Tuning a nanobody against an Lrp/AsnC family regulator

Our target is an Lrp/AsnC family transcriptional regulator from Chloroflexota: MINAYLLIDAEPARLQDLVEELADMKLDHTVVKSVHAVAGQFNLIAYVEAPSVPELGECVTQGIAEAVGIRRIETNIVIW

Our starting binder is a nanobody, numbered sequentially along its chain: QVQLVETGGGLVQAGGSLRLSCAASGNTFSISEMGWYRQAPGKQRELVAAINSKGRTAYADSVQGRFTISRDNAKNAVYLQMNSLTPEDTAVYFCNAAELVITPYVDAPDYWGQGTQVTVSS

Predicted complex (target, then binder):
């Protein structure tokens, strides 16, 4: 299993809804473990778990990126 | 570069309807989301409605049920149907287009129209 932090810049008006939408997201083999709105250069952080790098990429491109208001996603894979 | 041109603003009495249109031209292939924002005098700009390339929508609470956003991908156009208008809806309405950045290699700018005035009289 691979864990990653998704650092997200999103439309501020959508943050409350996005926290709920991303936390409830259902994708095969990928789990969104937590989502928080944060202060900083990014305004959302999601912690996700996937079986492989390709499946993590699918979560990002076919899941997270399809929510309304998402502008930027930077993926940080946990290495230890 | 992307250019956005809004049309359809004007003066309407409370309870009336207007339909705003926004056409995008230029290098539009990277646009992932379009939407409408509004700004009333002395207030901050606020999101009204957005629609992405897959047709998913989001609305501000204050317009939910009264406004409908739609998109014509073939024409690179977005529309805002505004029903049951009240004086609180009076503002300049701006069309917005945004790209999505999934990799850190490219900055993705937002594009804005010049705005169209909507005035709702009581």

The site spans helices, loops and a strand of the target. The binder's CDR3 runs alongside the strand at R71 to I73, CDR1 reaches the loop at V68 and G69, CDR2 faces helical E66, and the framework meets E11, A13 and R14. Every structure and every change in binding here is computed, and none has been confirmed by measurement.

Each trial alters the working design, our best so far, and is judged against it. Swaps are always in the binder.

We begin with V106G, in CDR3, and predicted binding rises. The valine has no steady contact, while the glycine's backbone hydrogen-bonds to target R72. Glycine's freedom may help the loop settle beside the strand. We keep it.

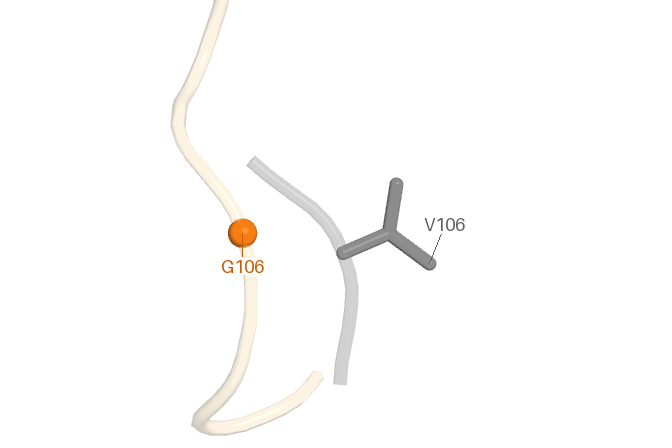
V106G with no target residue near enough to draw; in close-ups the old side chain is gray, the new one orange and target residues blue. These views use one predicted model apiece and draw its polar contacts as dashes; only those that persist from model to model count as bonds in the text.

For S32N+S53T+T103D, the computed call is favorable. N32 in CDR1 grazes target I70, and CDR2 position 53 still lacks a steady contact. In CDR3, T103 only brushes the strand, but D103 pairs backbones with target I73 and hydrogen-bonds to T75 and its backbone. That extended pairing is a plausible cause, though we cannot separate the swaps. All three go forward.

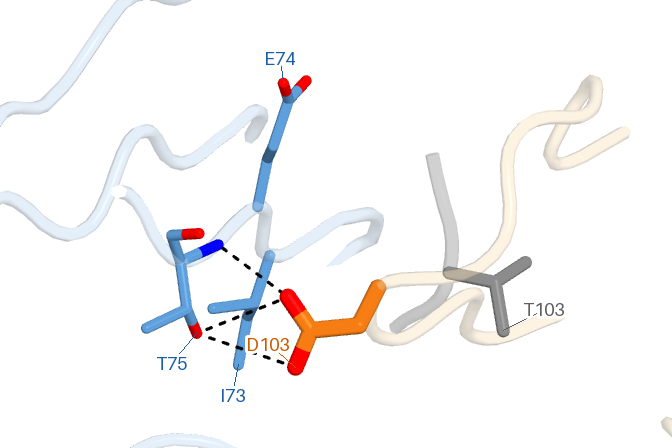
T103D beside target I73, E74 and T75.

The expected effect of S30G is that binding gets neither stronger nor weaker. Neither residue at this CDR1 position holds a contact with the target, so the serine stays.

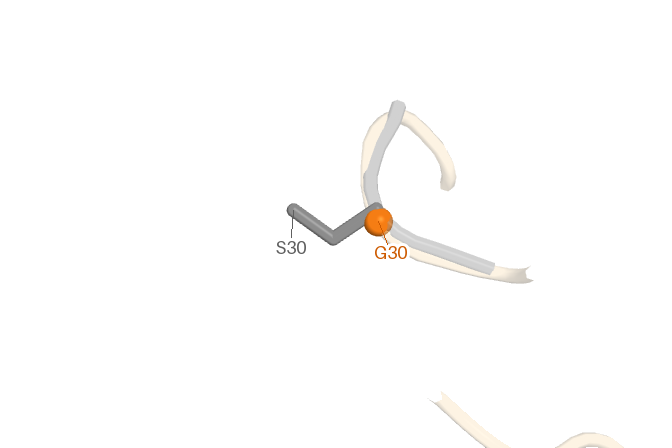
S30G, with no target residue within drawing range.

The N52D+L100F+D110Y variant is predicted to be a much weaker binder. The model cannot place it reliably, so its contacts are unknown. Beforehand, N52 hydrogen-bonds to the backbone of target E66, L100 nestles against A65, I70 and R71, and D110 skims R71. An acid near E66 might be repelled, or a phenyl ring might not fit, but no single swap can be blamed. We drop them.

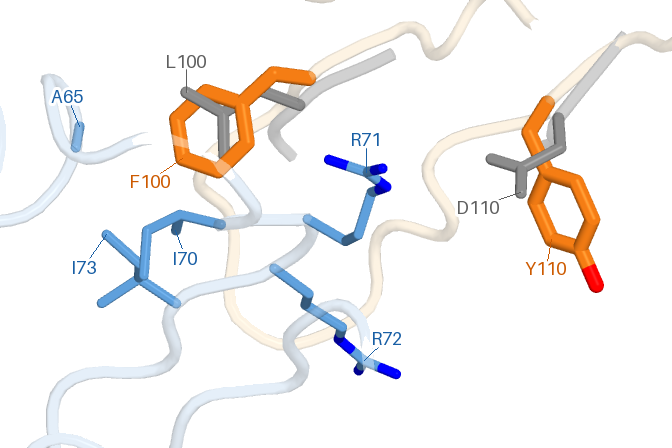
L100F and D110Y laid onto the earlier design's pose, near target A65, I70 and R71 to I73.

We try A58W in CDR2, and modelled binding drops. Tryptophan lies against target R14 and V68, just as alanine does, and framework L47 gains contact with E11. The contacts show no loss, so crowding by the large ring is only a guess. Alanine stays.

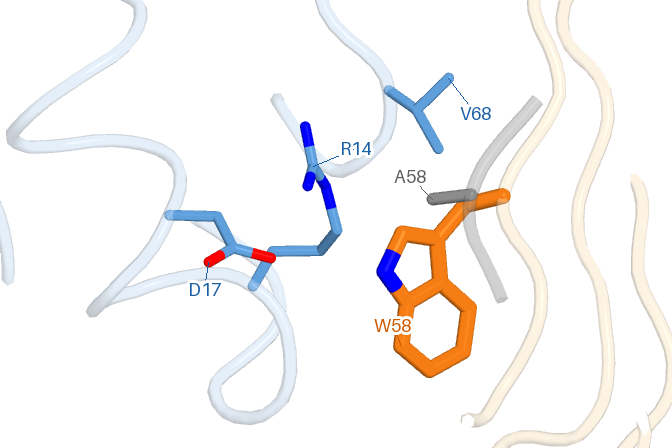
A58W among target R14, D17 and V68.

On S30G+D103N+G106V, the prediction is unfavorable. G30 has no steady contact. N103 keeps the backbone pairing with target I73 and the bond to T75's backbone, but loses the other bond to T75. V106 hydrogen-bonds to R72 through its backbone, so that bond does not require glycine. Since valine is already disfavored here, we cannot pin the decline on position 103. None is kept.

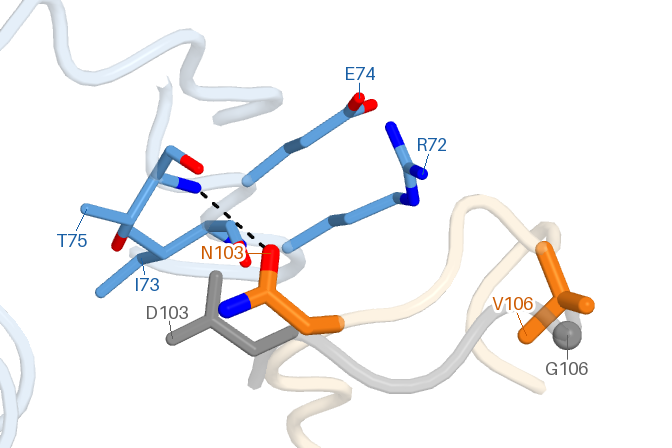
D103N and G106V by target R72 to T75.

With A108G, binding is expected to get much weaker. This CDR3 alanine rests against target R71, and glycine loses that contact. A methyl group is small, but it probably both supports the arginine and steadies the loop. We retain A108.

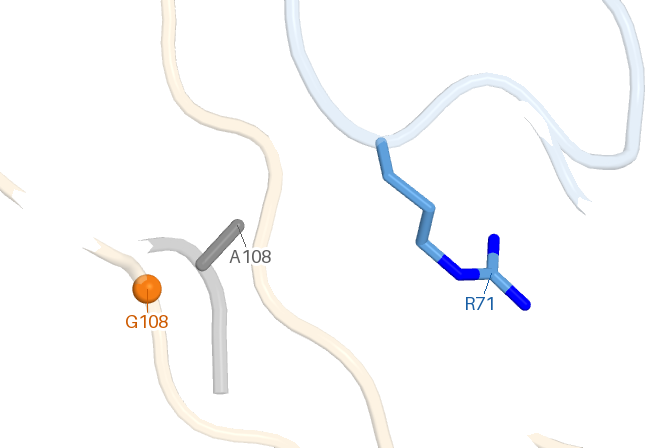
A108G next to target R71.

E33H, in CDR1, gives a far weaker binder in the model. The glutamate touches target V68, hydrogen-bonds to G69's backbone and forms a salt bridge with R71. Histidine keeps the V68 and G69 contacts and adds a bond to A67's backbone, while framework Y37 bonds to R71. The salt bridge is gone, however, and neutral bonds seem a poor substitute. E33 remains.

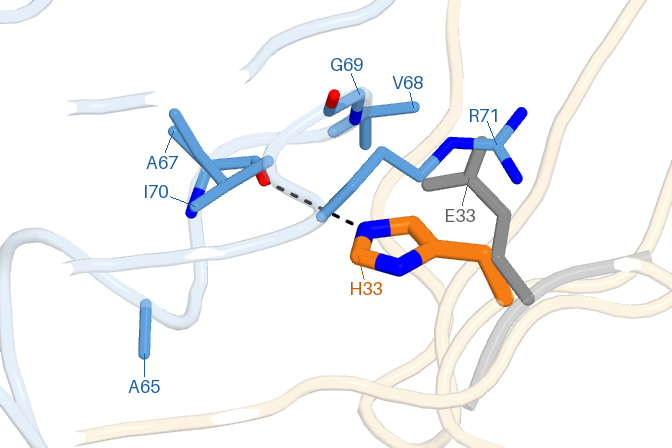
E33H facing target A65 and A67 to R71.

We try Y105P in CDR3, and predicted binding rises. Tyrosine only grazes target R72, and proline has no steady contact, so contacts do not explain the gain. Proline's ring restricts the backbone and may favor a useful turn. It joins the working design.

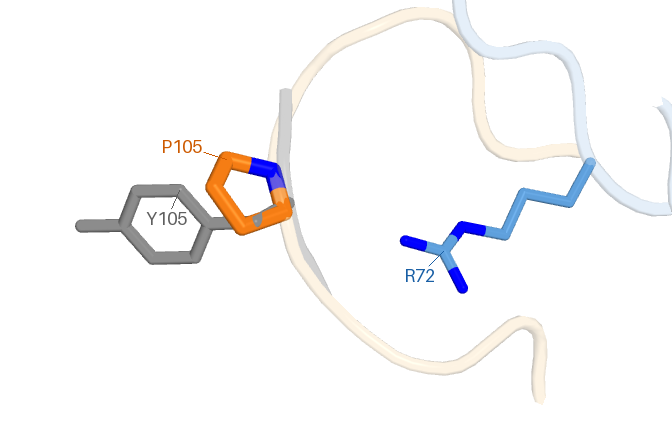
Y105P near target R72.

For N32I, the computed verdict is unfavorable. Asparagine lightly touches target A65 and I70, and isoleucine only I70. Such faint contacts explain little, though a polar residue may suit this edge of the interface better. We stay with asparagine.

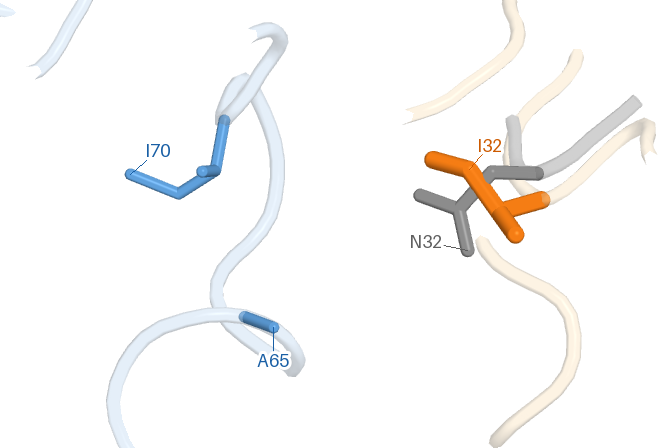
N32I beside target A65 and I70.

The predicted effect of E33L is weaker binding. Leucine leans on target G69, but loses the V68 contact and can make neither the hydrogen bond nor the salt bridge. Binder D110 pairs with R71 instead, and D103 settles against T75, apparently without making up the loss. We discard it.

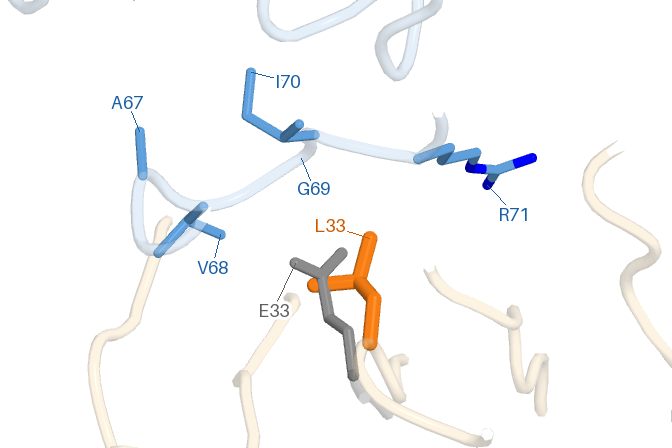
E33L facing target A67 to R71.

The G106D variant is predicted to bind more weakly than the working design. Both residues only brush target R72, so the added charge finds no salt bridge. With valine and aspartate both behind glycine, backbone freedom looks like the useful property. Glycine stays.

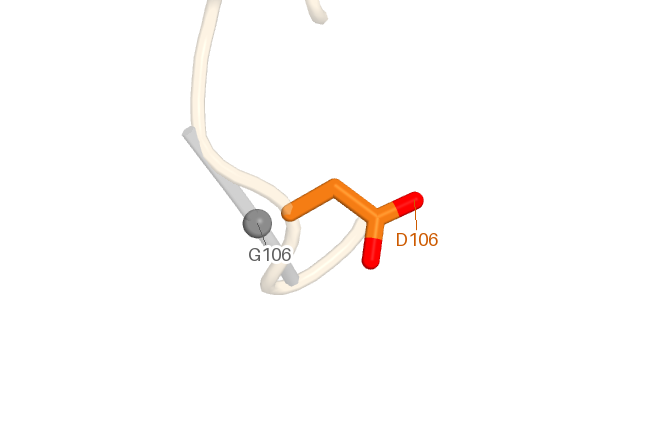
G106D, with no target residue close enough to show.

We try K54H in CDR2, and modelled binding holds steady. Histidine still lies against target E66 but gives up lysine's salt bridge. That bridge seems dispensable, perhaps because binder R56 also pairs with E66. With nothing gained, K54 remains.

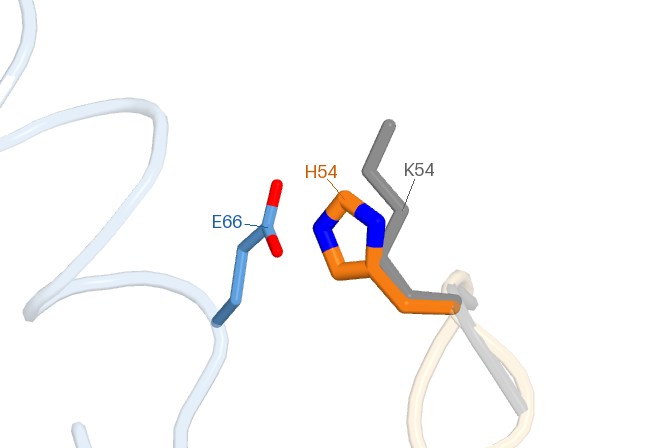
K54H next to target E66.

For P104G, the computed call is favorable. The proline has no steady contact, whereas glycine just reaches target R72, and neighboring D103 now rests against T75. Loosening this part of CDR3 may let D103 sit closer to the strand. We carry it forward.

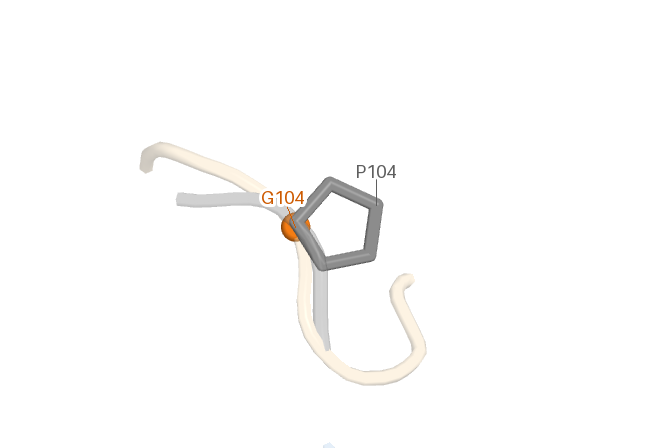
P104G, with no target residue near enough to appear.

With E33Q, binding is expected to get weaker. Glutamine is nearly glutamate's shape and keeps the bond to target G69's backbone, but loses the V68 contact and the R71 salt bridge. Binder Y37 and D110 both engage R71, yet do not appear to compensate. Every replacement tried here lacks the negative charge, which points to that charge as the key. We keep glutamate.

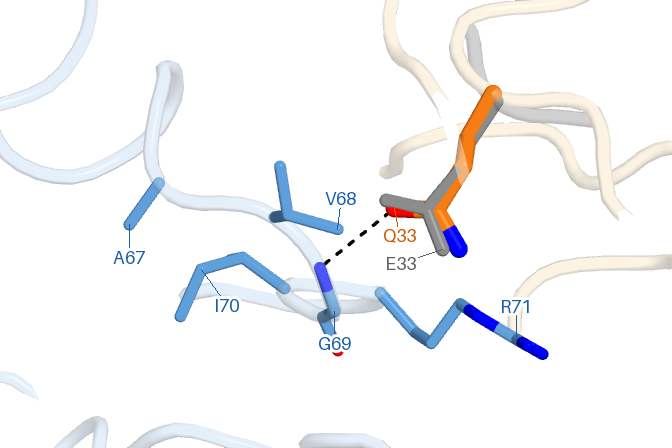
E33Q facing target A67 to R71.

The T57S variant is an equivalent binder by prediction. Either CDR2 residue only skims target V68, so threonine's extra methyl seems to matter little. The working design is unchanged.

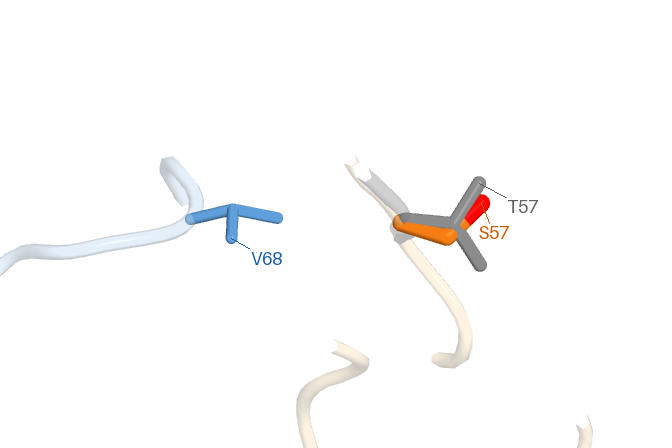
T57S near target V68.

We try R56F+I102K+D103P, and predicted binding drops sharply. F56 gives up the salt bridge and contact with target E66, merely grazing V68. K102 loses isoleucine's hydrophobic contact with V60. P103, with no backbone NH to donate, loses the bonds to I73 and T75.

The wider interface shifts too. Binder L47, A98 and L100 lose touch with target A13, R71 and I70 respectively, while N32 and L100 pick up E66 and Y37 bonds to R71. Disrupted CDR3 anchoring is a reasonable reading, though the swaps are not separated. All are dropped.

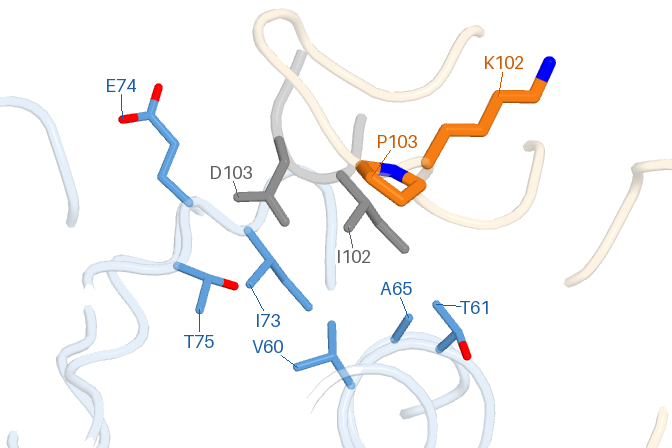
D103P and I102K by target V60, T61, A65 and I73 to T75.

For N52I, in CDR2, the model's call is neutral. Isoleucine trades the hydrogen bond to target E66's backbone for side-chain contact with E66 and V68. Binder R56 gains V68 but loses its salt bridge, E33 loses V68, and V101 no longer rests on R72. Gains and losses seem to cancel, and N52 stays.

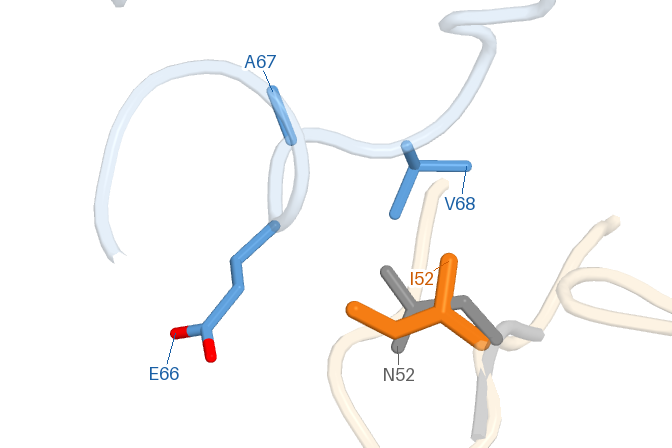
N52I beside target E66, A67 and V68.

The expected effect of R56Y is no real change in binding. Tyrosine keeps the contact with target E66 without the salt bridge. As at position 54, covering E66 seems sufficient, at least while the other basic residue is present. We keep arginine.

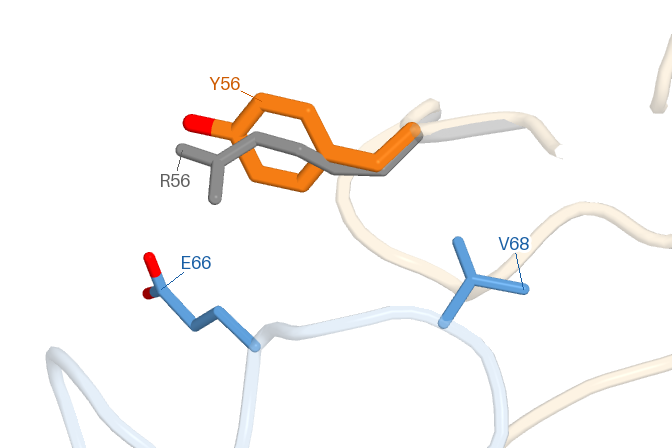
R56Y next to target E66 and V68.

The best design overall carries S32N+S53T+T103D+P104G+Y105P+V106G. It is predicted to bind far better than the start, with a confidently modelled interface in which binder D107 also forms a salt bridge with target R72. Its sequence is: QVQLVETGGGLVQAGGSLRLSCAASGNTFSINEMGWYRQAPGKQRELVAAINTKGRTAYADSVQGRFTISRDNAKNAVYLQMNSLTPEDTAVYFCNAAELVIDGPGDAPDYWGQGTQVTVSS

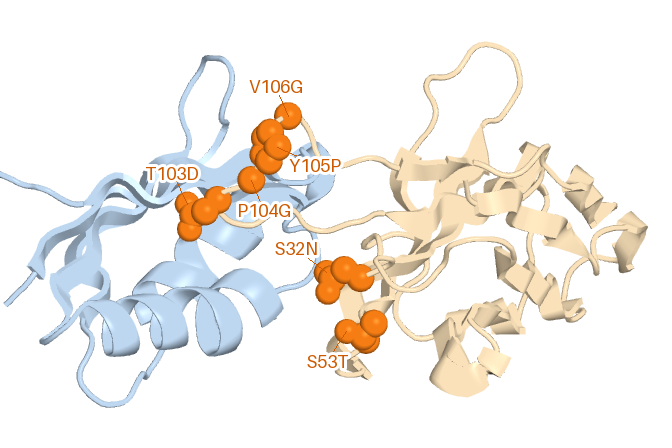
The whole final complex, with the target pale blue, the binder pale orange and side chains that differ from the start as orange spheres.

So what does this target want? The predictions favor a binder built around target R71, with glutamate at binder position 33 to pair with its charge and alanine at 108 against its side chain. They favor a CDR3 that follows the target's strand, with V101 and D103 pairing backbones and D103 reaching T75. Hydrophobic L100 and I102 cover target I70 and V60, although neither is tested alone. Just beyond them, glycine, proline and glycine at 104 to 106 are preferred, probably for loop shape.

The CDR2 residues facing target E66 are more forgiving, since 52, 54 and 56 each tolerate a single swap without predicted gain or loss. The predictions argue against removing the charge at 33 or the methyl at 108, and against tryptophan at 58, isoleucine at 32, and valine or aspartate at 106. Phenylalanine at 100, lysine at 102 and proline at 103 also deserve caution, though each appears only alongside other swaps.